Client: The target is an AraC family transcriptional regulator from Paenibacillus contaminans.

Its sequence is: METENLLPKILEIEARRVVGLGNIGKEHVNIAEVWPSFFSRIHEIRGRKNELETIGAMKLNDFGYLACVEVDELKDVPDGMFSFEIPKGKYVLLTHKGPLSKIGETFDKLMNWIKANNFEESNIVTVEVYDHRFKGEDEDSEFDSYIELKQINS

The starting minibinder is: MEERFTEREMAAFMILRLLPYYIRLAKRYMENEPTRKAVKATLNENMEVFRRQFPEMSPRAKRAVRAFLKNSDEFDEIVDIFEDIRR

Here is the predicted structure of the unmutated complex.
């Protein structure tokens, strides 16, 4: 295997402080409204680290979802928004390349990799990073998907 | 080269992004009853909101949505989940 983009990669990432709308830890979220609501209020968030980047964060065992942005400091969190710290640690990355309609394949590859390598499959953080590379259904569209690696507790 | 998706168009793509994700989660965790109920509730809510939002999307976004739903394996499962809920 000569190309590095064929397989998932392990990365160490620093903790990332995020602010957004939605939740982590509820039994369900109205995901069809979370992003429109977030975009309508994104201008309220101060101190964004990268104004060209938005993040989807979730925890697998509870189906929560947070539409958010990374900030330099957790100050002046707007009313009704939440702050969350994406943990420092090891993550498995797979960049989704191609049409958004194929995203299920990328998710399956990541989860199958996690299972095959005996990591936890629940109560783990997943992060998706959207930037200028995202182009919807275009063949050259990209975004990064990361899943937290936790050792099985047994 | 001049246009990025509008916020409305991005929101539409994010809905499309999350549907297959929740379907995949349902497949992996459906045996867990609280998770299964949460996933089914989320899918029902999203289909209802999506149905209300679709007419207001741009023609470009509508074409992408239709292509996504036509070519996605998850579309048939979304229907099956609704039928199971309504029996």
């Amino acid at each position: 295997m000569e190309t590095e983009n064929l397989l998932p990669k392990i990365l160490e990432i620093e903790a990332r402080r995020v602010v957004g709308l939605g939740n982590i830890g509820k039994e369900h979220v109205n995901i069809a409204e979370v992003w429109p609501s977030f975009f309508s209020r994104i201008h309220e968030i101060r101190g964004r680290k990268n104004e060209l980047e938005t993040i989807g964060a979730m925890k697998l065992n509870d189906f929560g979802y947070l539409a958010c942005v990374e900030v330099d400091e957790l100050k002046d969190v707007p009313d009704g928004m939440f702050s969350f710290e994406i943990p420092k640690g090891k993550y498995v990355l797979l960049t989704h390349k191609g049409p958004l309609s194929k995203i299920g394949e990328t998710f399956d590859k990541l989860m199958n990799w996690i299972k095959a390598n005996n990591f936890e499959e629940s109560n783990i953080v997943t992060v998706e990073v959207y930037d200028h590379r995202f182009k919807g259904e275009d063949e050259d569209s990209e975004f990064d998907s990361y899943i937290e690696l936790k050792q099985i507790n047994s | 080269m001049e246009e990025r998706f509008t916020e409305r168009e991005m929101a539409a793509f994010m809905i499309l992004r999350l549907l297959p994700y929740y379907i995949r989660l349902a497949k992996r965790y459906m045996e867990n009853e609280p998770t299964r109920k949460a996933v089914k509730a989320t899918l029902n809510e999203n289909m209802e909101v999506f149905r209300r939002q679709f007419p207001e999307m741009s023609p470009r976004a509508k074409r992408a949505v239709r292509a996504f739903l036509k070519n996605s394996d998850e579309f048939d499962e979304i229907v099956d989940i609704f039928e199971d809920i309504r029996r």

Consultant: Every structure and outcome here is a computational prediction, with no measurement to confirm it.

Client: What does the first round, A38->E + Q53->E in the binder's second helix, do?

Consultant: The pair is computed to be favorable and becomes the parent, the design that further substitutions build on. Binder A38 only grazes target E27, and binder Q53 grazes target A32 and P36. Neither glutamate finds a steady partner. The pose shifts, bringing binder A11 against target F39 and binder A67 and F68 against target E137, so the benefit may be indirect.

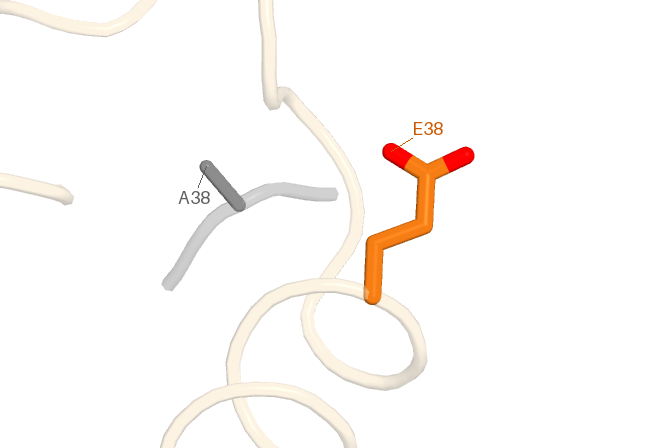
A38->E, with the old binder laid onto the new pose, the old side chain gray and the new one orange; target residues, blue in close-ups, are too distant to appear here. These views use one predicted model apiece and draw its polar contacts as dashes; only those that persist from model to model count as bonds in the text.

Client: What about A64->G, in the third helix?

Consultant: It is computed to be favorable and is kept. Alanine and glycine both just brush target E137, while elsewhere binder V49 gains contact with target E33. These contacts don't explain the improvement.

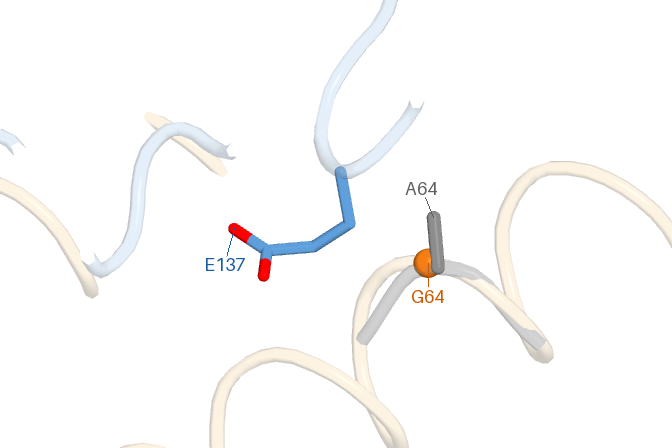
A64->G beside target E137.

Client: How does R17->D + L25->I, in the first helix, fare?

Consultant: It is computed to be strongly unfavorable, so the parent stays. In the parent, binder R17 lies along target L100 and I103 and forms a salt bridge with target E128, while binder L25 rests on target F63. The variant cannot be placed reliably, so its contacts are unknown. An acid facing E128 is a plausible problem, but this round cannot separate the substitutions.

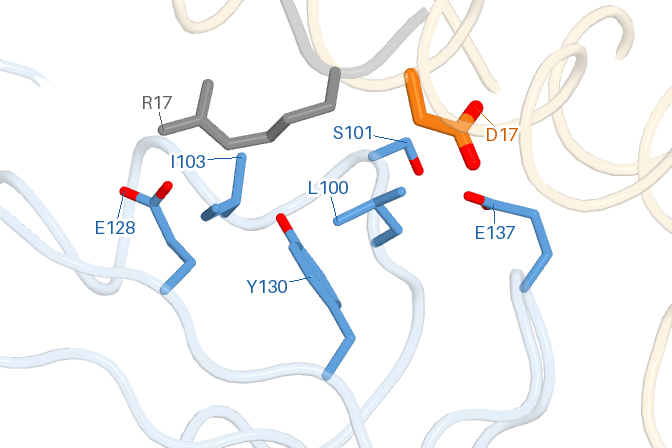
R17->D with target L100, I103, E128 and Y130.

Client: And R4->K + F68->L, in the opening loop and third helix?

Consultant: That pair is computed to be very unfavorable and is dropped. Binder R4 hydrogen-bonds to the backbone of target L52 and touches target H132, whereas lysine holds no steady contact. Binder L68 keeps the phenylalanine's target neighbors, L100, S101 and E137, with a smaller surface. Losing either the arginine's hydrogen bonding or the aromatic ring could be responsible.

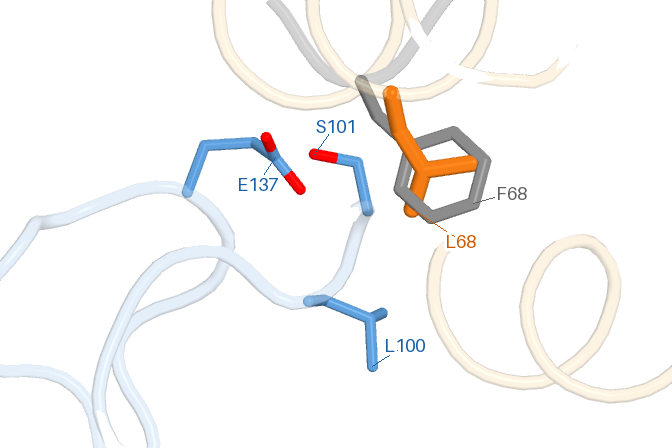
F68->L against target L100, S101 and E137.

Client: What happens with T42->Q + N46->S, in the second helix?

Consultant: Together they are computed to be favorable, and both enter the parent. Binder T42 hardly reaches target H28, but the longer glutamine hydrogen-bonds to the backbone of target V29 and I31 and lies against N30. Binder N46 touches target N30 and A32, while serine only skims A32. Binder I15 and L19 also settle against target I31. The new backbone bonds are an appealing explanation, though the smaller serine may help by making room.

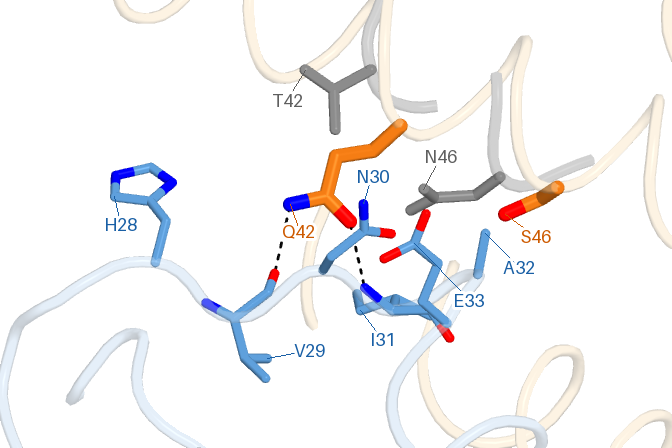
T42->Q + N46->S along target H28, V29, N30, I31, A32 and E33.

Client: What of M14->Y + T35->N, in the first and second helices?

Consultant: The result is computed to be about neutral, and the parent is retained. Binder M14 sits among the target aromatics W35, Y130 and F134. Tyrosine keeps W35 and Y130, trades F134 for target F39, and hydrogen-bonds to target T54. Binder N35 hydrogen-bonds to target H28, which threonine simply touches, and meets target F63. The pocket appears to accept a ring, although opposing effects could be cancelling.

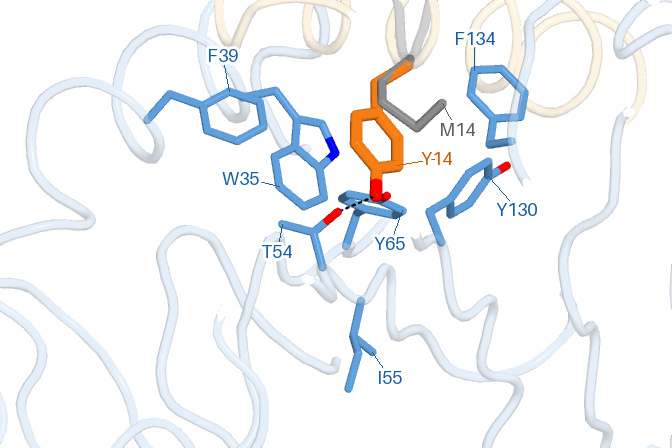
M14->Y among target W35, F39, T54, Y130 and F134.

Client: And M14->L + R28->Y, both in the first helix?

Consultant: This is computed to be unfavorable and is not kept. Binder L14 still touches target W35 and Y130 but misses F134, perhaps because leucine has less reach than methionine. Binder R28 hydrogen-bonds to target N61, while tyrosine finds no lasting partner. Either loss could matter.

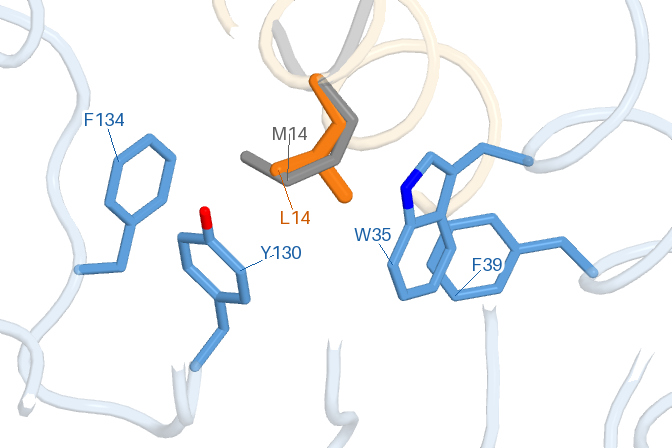
M14->L with target W35, F39, Y130 and F134.

Client: What does Y22->F + Y29->F do in that helix?

Consultant: Removing both hydroxyls is computed to be favorable, giving a new parent. Binder F22 keeps the tyrosine's contacts with target I31 and F63 and adds target V29 and Y65. Binder position 29 stays against target F63, and binder Y21 gains target F107. A plain ring probably suits the largely nonpolar patch around position 22, since burying a hydroxyl is costly without a good partner, but neither substitution is tested alone.

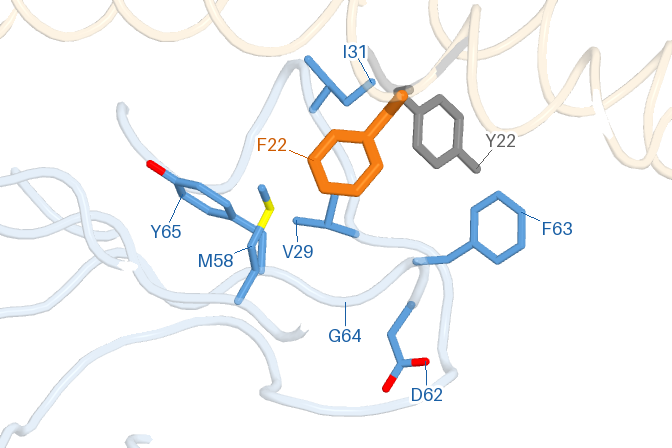
Y22->F among target V29, I31, F63 and Y65.

Client: How about Y21->L + E38->D, in the first and second helices?

Consultant: The combination is computed to be unfavorable, so the parent stands. Binder L21 touches target M58 and F107, as tyrosine does, and binder D38 stays on target H28 and adds a hydrogen bond to it. Elsewhere, binder R4, F22 and L25 lose contact with target L52, Y65 and N61, respectively. The smaller leucine may support its neighbors less well, though the shorter acid could also contribute.

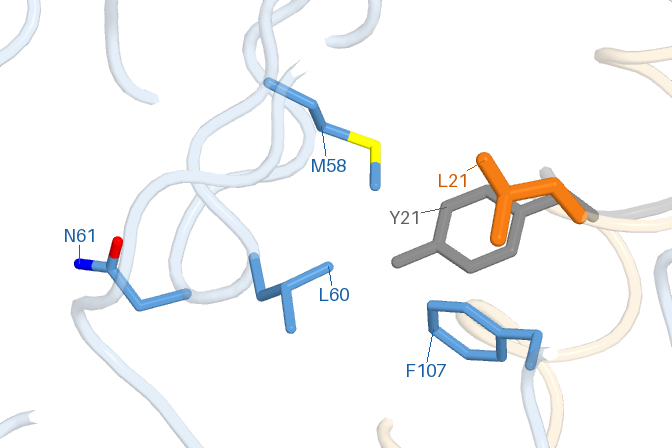
Y21->L near target M58, L60, N61 and F107.

Client: What comes of M14->I + M30->S, the latter in the loop after the first helix?

Consultant: It is computed to be strongly unfavorable and is discarded. Binder I14 has the same target neighbors as methionine, W35, Y130 and F134, and binder position 30 has no steady contact either way. Binder R17 and R24 gain contacts, but the opening loop loosens: binder R4 loses its packing against target L52 and H132, and binder F5 leaves target F134.

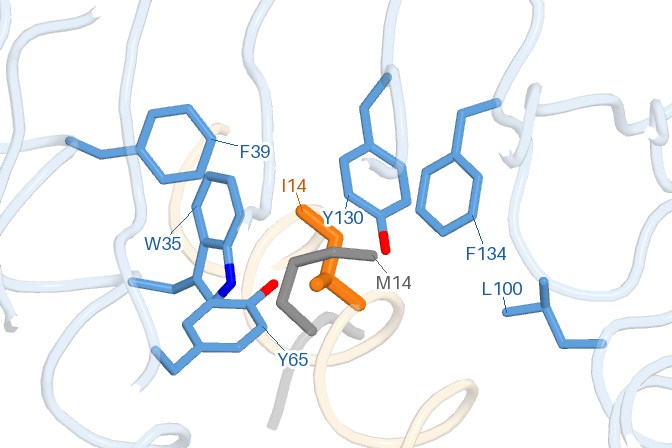
M14->I among target W35, F39, Y130 and F134.

Client: And M14->I by itself?

Consultant: Alone it is also computed to be strongly unfavorable, so the loss does not require M30->S, and the parent keeps methionine. Isoleucine touches the same target aromatics, yet the pose shifts and binder R4 and F5 lose the same contacts. Isoleucine branches right beside the backbone, unlike methionine, leucine or tyrosine, and that bulk may change how the helix seats.

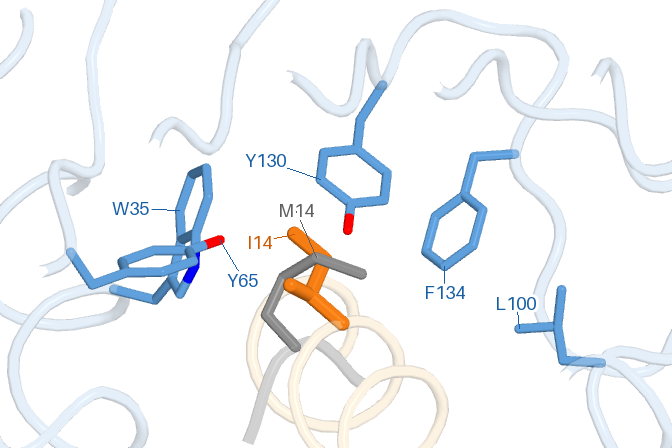
M14->I with target W35, Y65, L100, Y130 and F134.

Client: What about M14->I + A67->K, which adds a change in the third helix?

Consultant: This too is computed to be very unfavorable and is set aside. Binder K67 keeps alanine's contact with target E137 and adds a salt bridge to target E139. Lysine suits that acidic loop chemically, but the pose again shifts and binder R4 and F5 lose contacts. Any benefit from the bridge is too small to offset isoleucine.

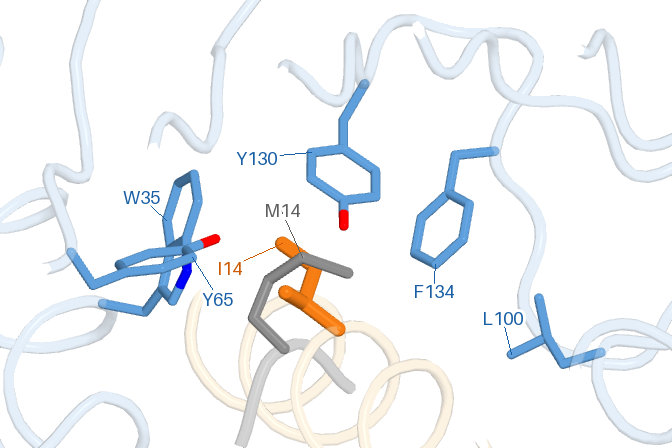
M14->I surrounded by target W35, Y65, L100, Y130 and F134.

Client: What does R17->N do on its own?

Consultant: It is computed to be unfavorable by a wide margin, so arginine stays. Binder N17 touches target L100 and S101 but gives up target I103 and the salt bridge to E128. Binder Y21 picks up both of those partners, evidently without making up the difference, and binder R4 loses contacts. The site seems to need arginine's length, its charge, or both.

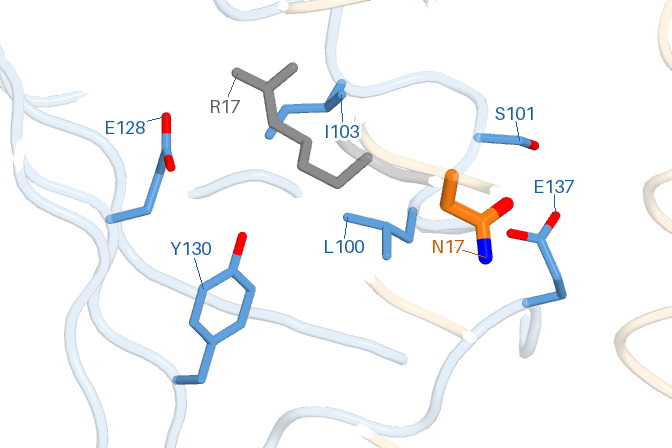
R17->N near target L100, S101, I103 and E128.

Client: And R17->D alone?

Consultant: The computed effect is strongly unfavorable, leaving the parent unchanged. Binder D17 keeps target L100 and hydrogen-bonds to target Y130, but it loses I103 and puts a negative charge beside target E128, where arginine forms its bridge. Since neutral asparagine also fares badly, the common cause is probably the missing arginine, with repulsion a possible extra cost.

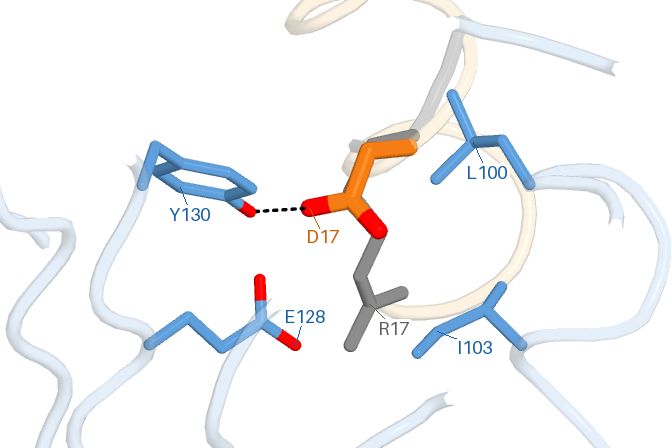
R17->D beside target L100, I103, E128 and Y130.

Client: How does M14->I + R51->Q turn out?

Consultant: It is computed to be strongly unfavorable and is not adopted. Binder position 51, in the second helix, has no steady target contact as either residue. Binder I14 keeps target W35 and Y130 but loses F134, and binder F5 parts from target F134 and G136. The result is in line with isoleucine alone.

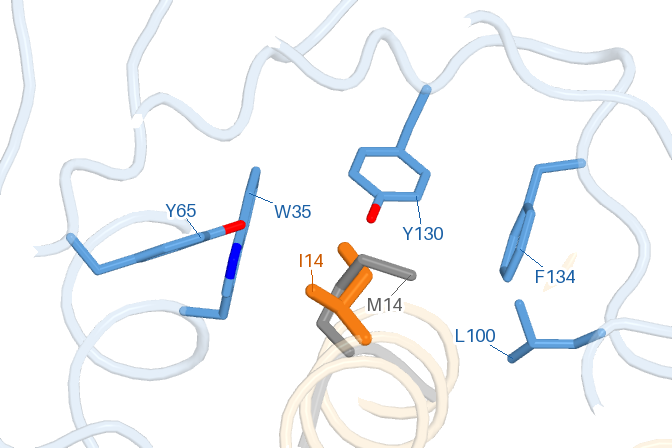
M14->I shown with target W35, Y65, L100, Y130 and F134.

Client: And M14->I + L25->I?

Consultant: That pair is computed to be highly unfavorable, and the parent holds. Binder I14 retains methionine's aromatic neighbors, but the pose shifts and binder position 25 moves from target N61 and F63 to target L60 and F107. Binder R4 and F5 again lose contacts. Because M14->I is so costly by itself, this says little about L25->I.

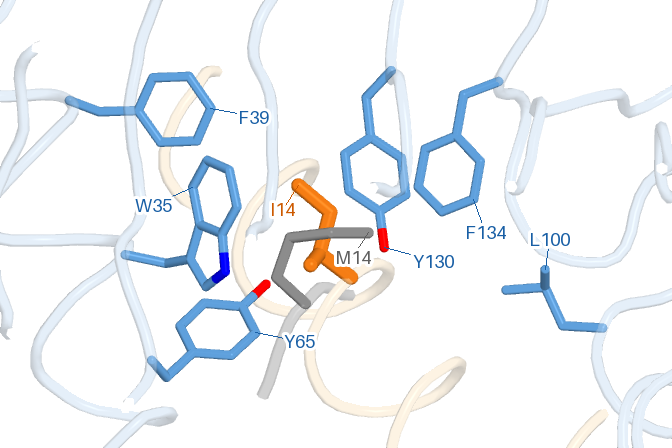
M14->I amid target W35, F39, Y65, L100, Y130 and F134.

Client: Which design is best overall?

Consultant: The parent carrying Y22->F + Y29->F + A38->E + T42->Q + N46->S + Q53->E + A64->G. It is computed to be far more favorable than the start, and its interface is predicted with confidence.

Its sequence is: MEERFTEREMAAFMILRLLPYFIRLAKRFMENEPTRKEVKAQLNESMEVFRREFPEMSPRAKRGVRAFLKNSDEFDEIVDIFEDIRR

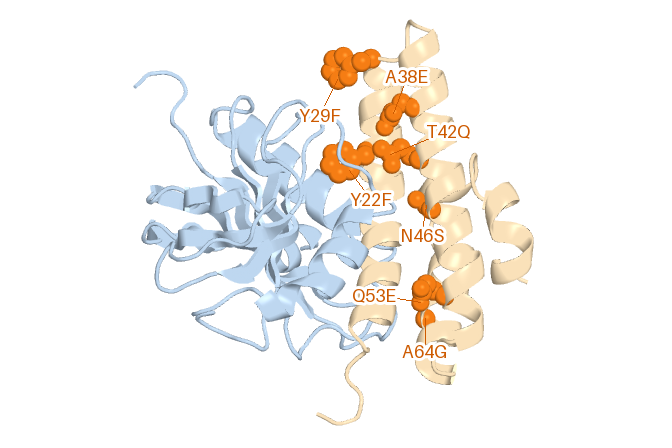
The whole final complex, with the target pale blue, the binder pale orange and the side chains that differ from the start as orange spheres.

Client: So what does this target want from a binder?

Consultant: The predictions favor a largely nonpolar first helix, with the clearest evidence at binder positions 14 and 17. Flexible methionine at 14 fits among target W35, Y130 and F134, and tyrosine may be tolerated. Arginine at 17 lies along target L100 and I103 and pairs with E128.

The other side-chain preferences mostly come from paired substitutions and are less certain. They point to tyrosine at binder 21 against target M58 and F107, and phenylalanines at binder 22 and 29 around target F63. In the second helix, they favor glutamine at 42 bonding to the backbone of target V29 and I31, alongside a small serine at 46. At the edges, they support keeping binder R4 by target L52 and H132, and binder F68 on target L100.

Above all, the predictions argue against isoleucine at binder 14 and a short neutral or acidic residue at 17. Those changes repeatedly cost the binder's opening loop its contacts, and new contacts elsewhere, even a salt bridge, do not restore the predicted binding.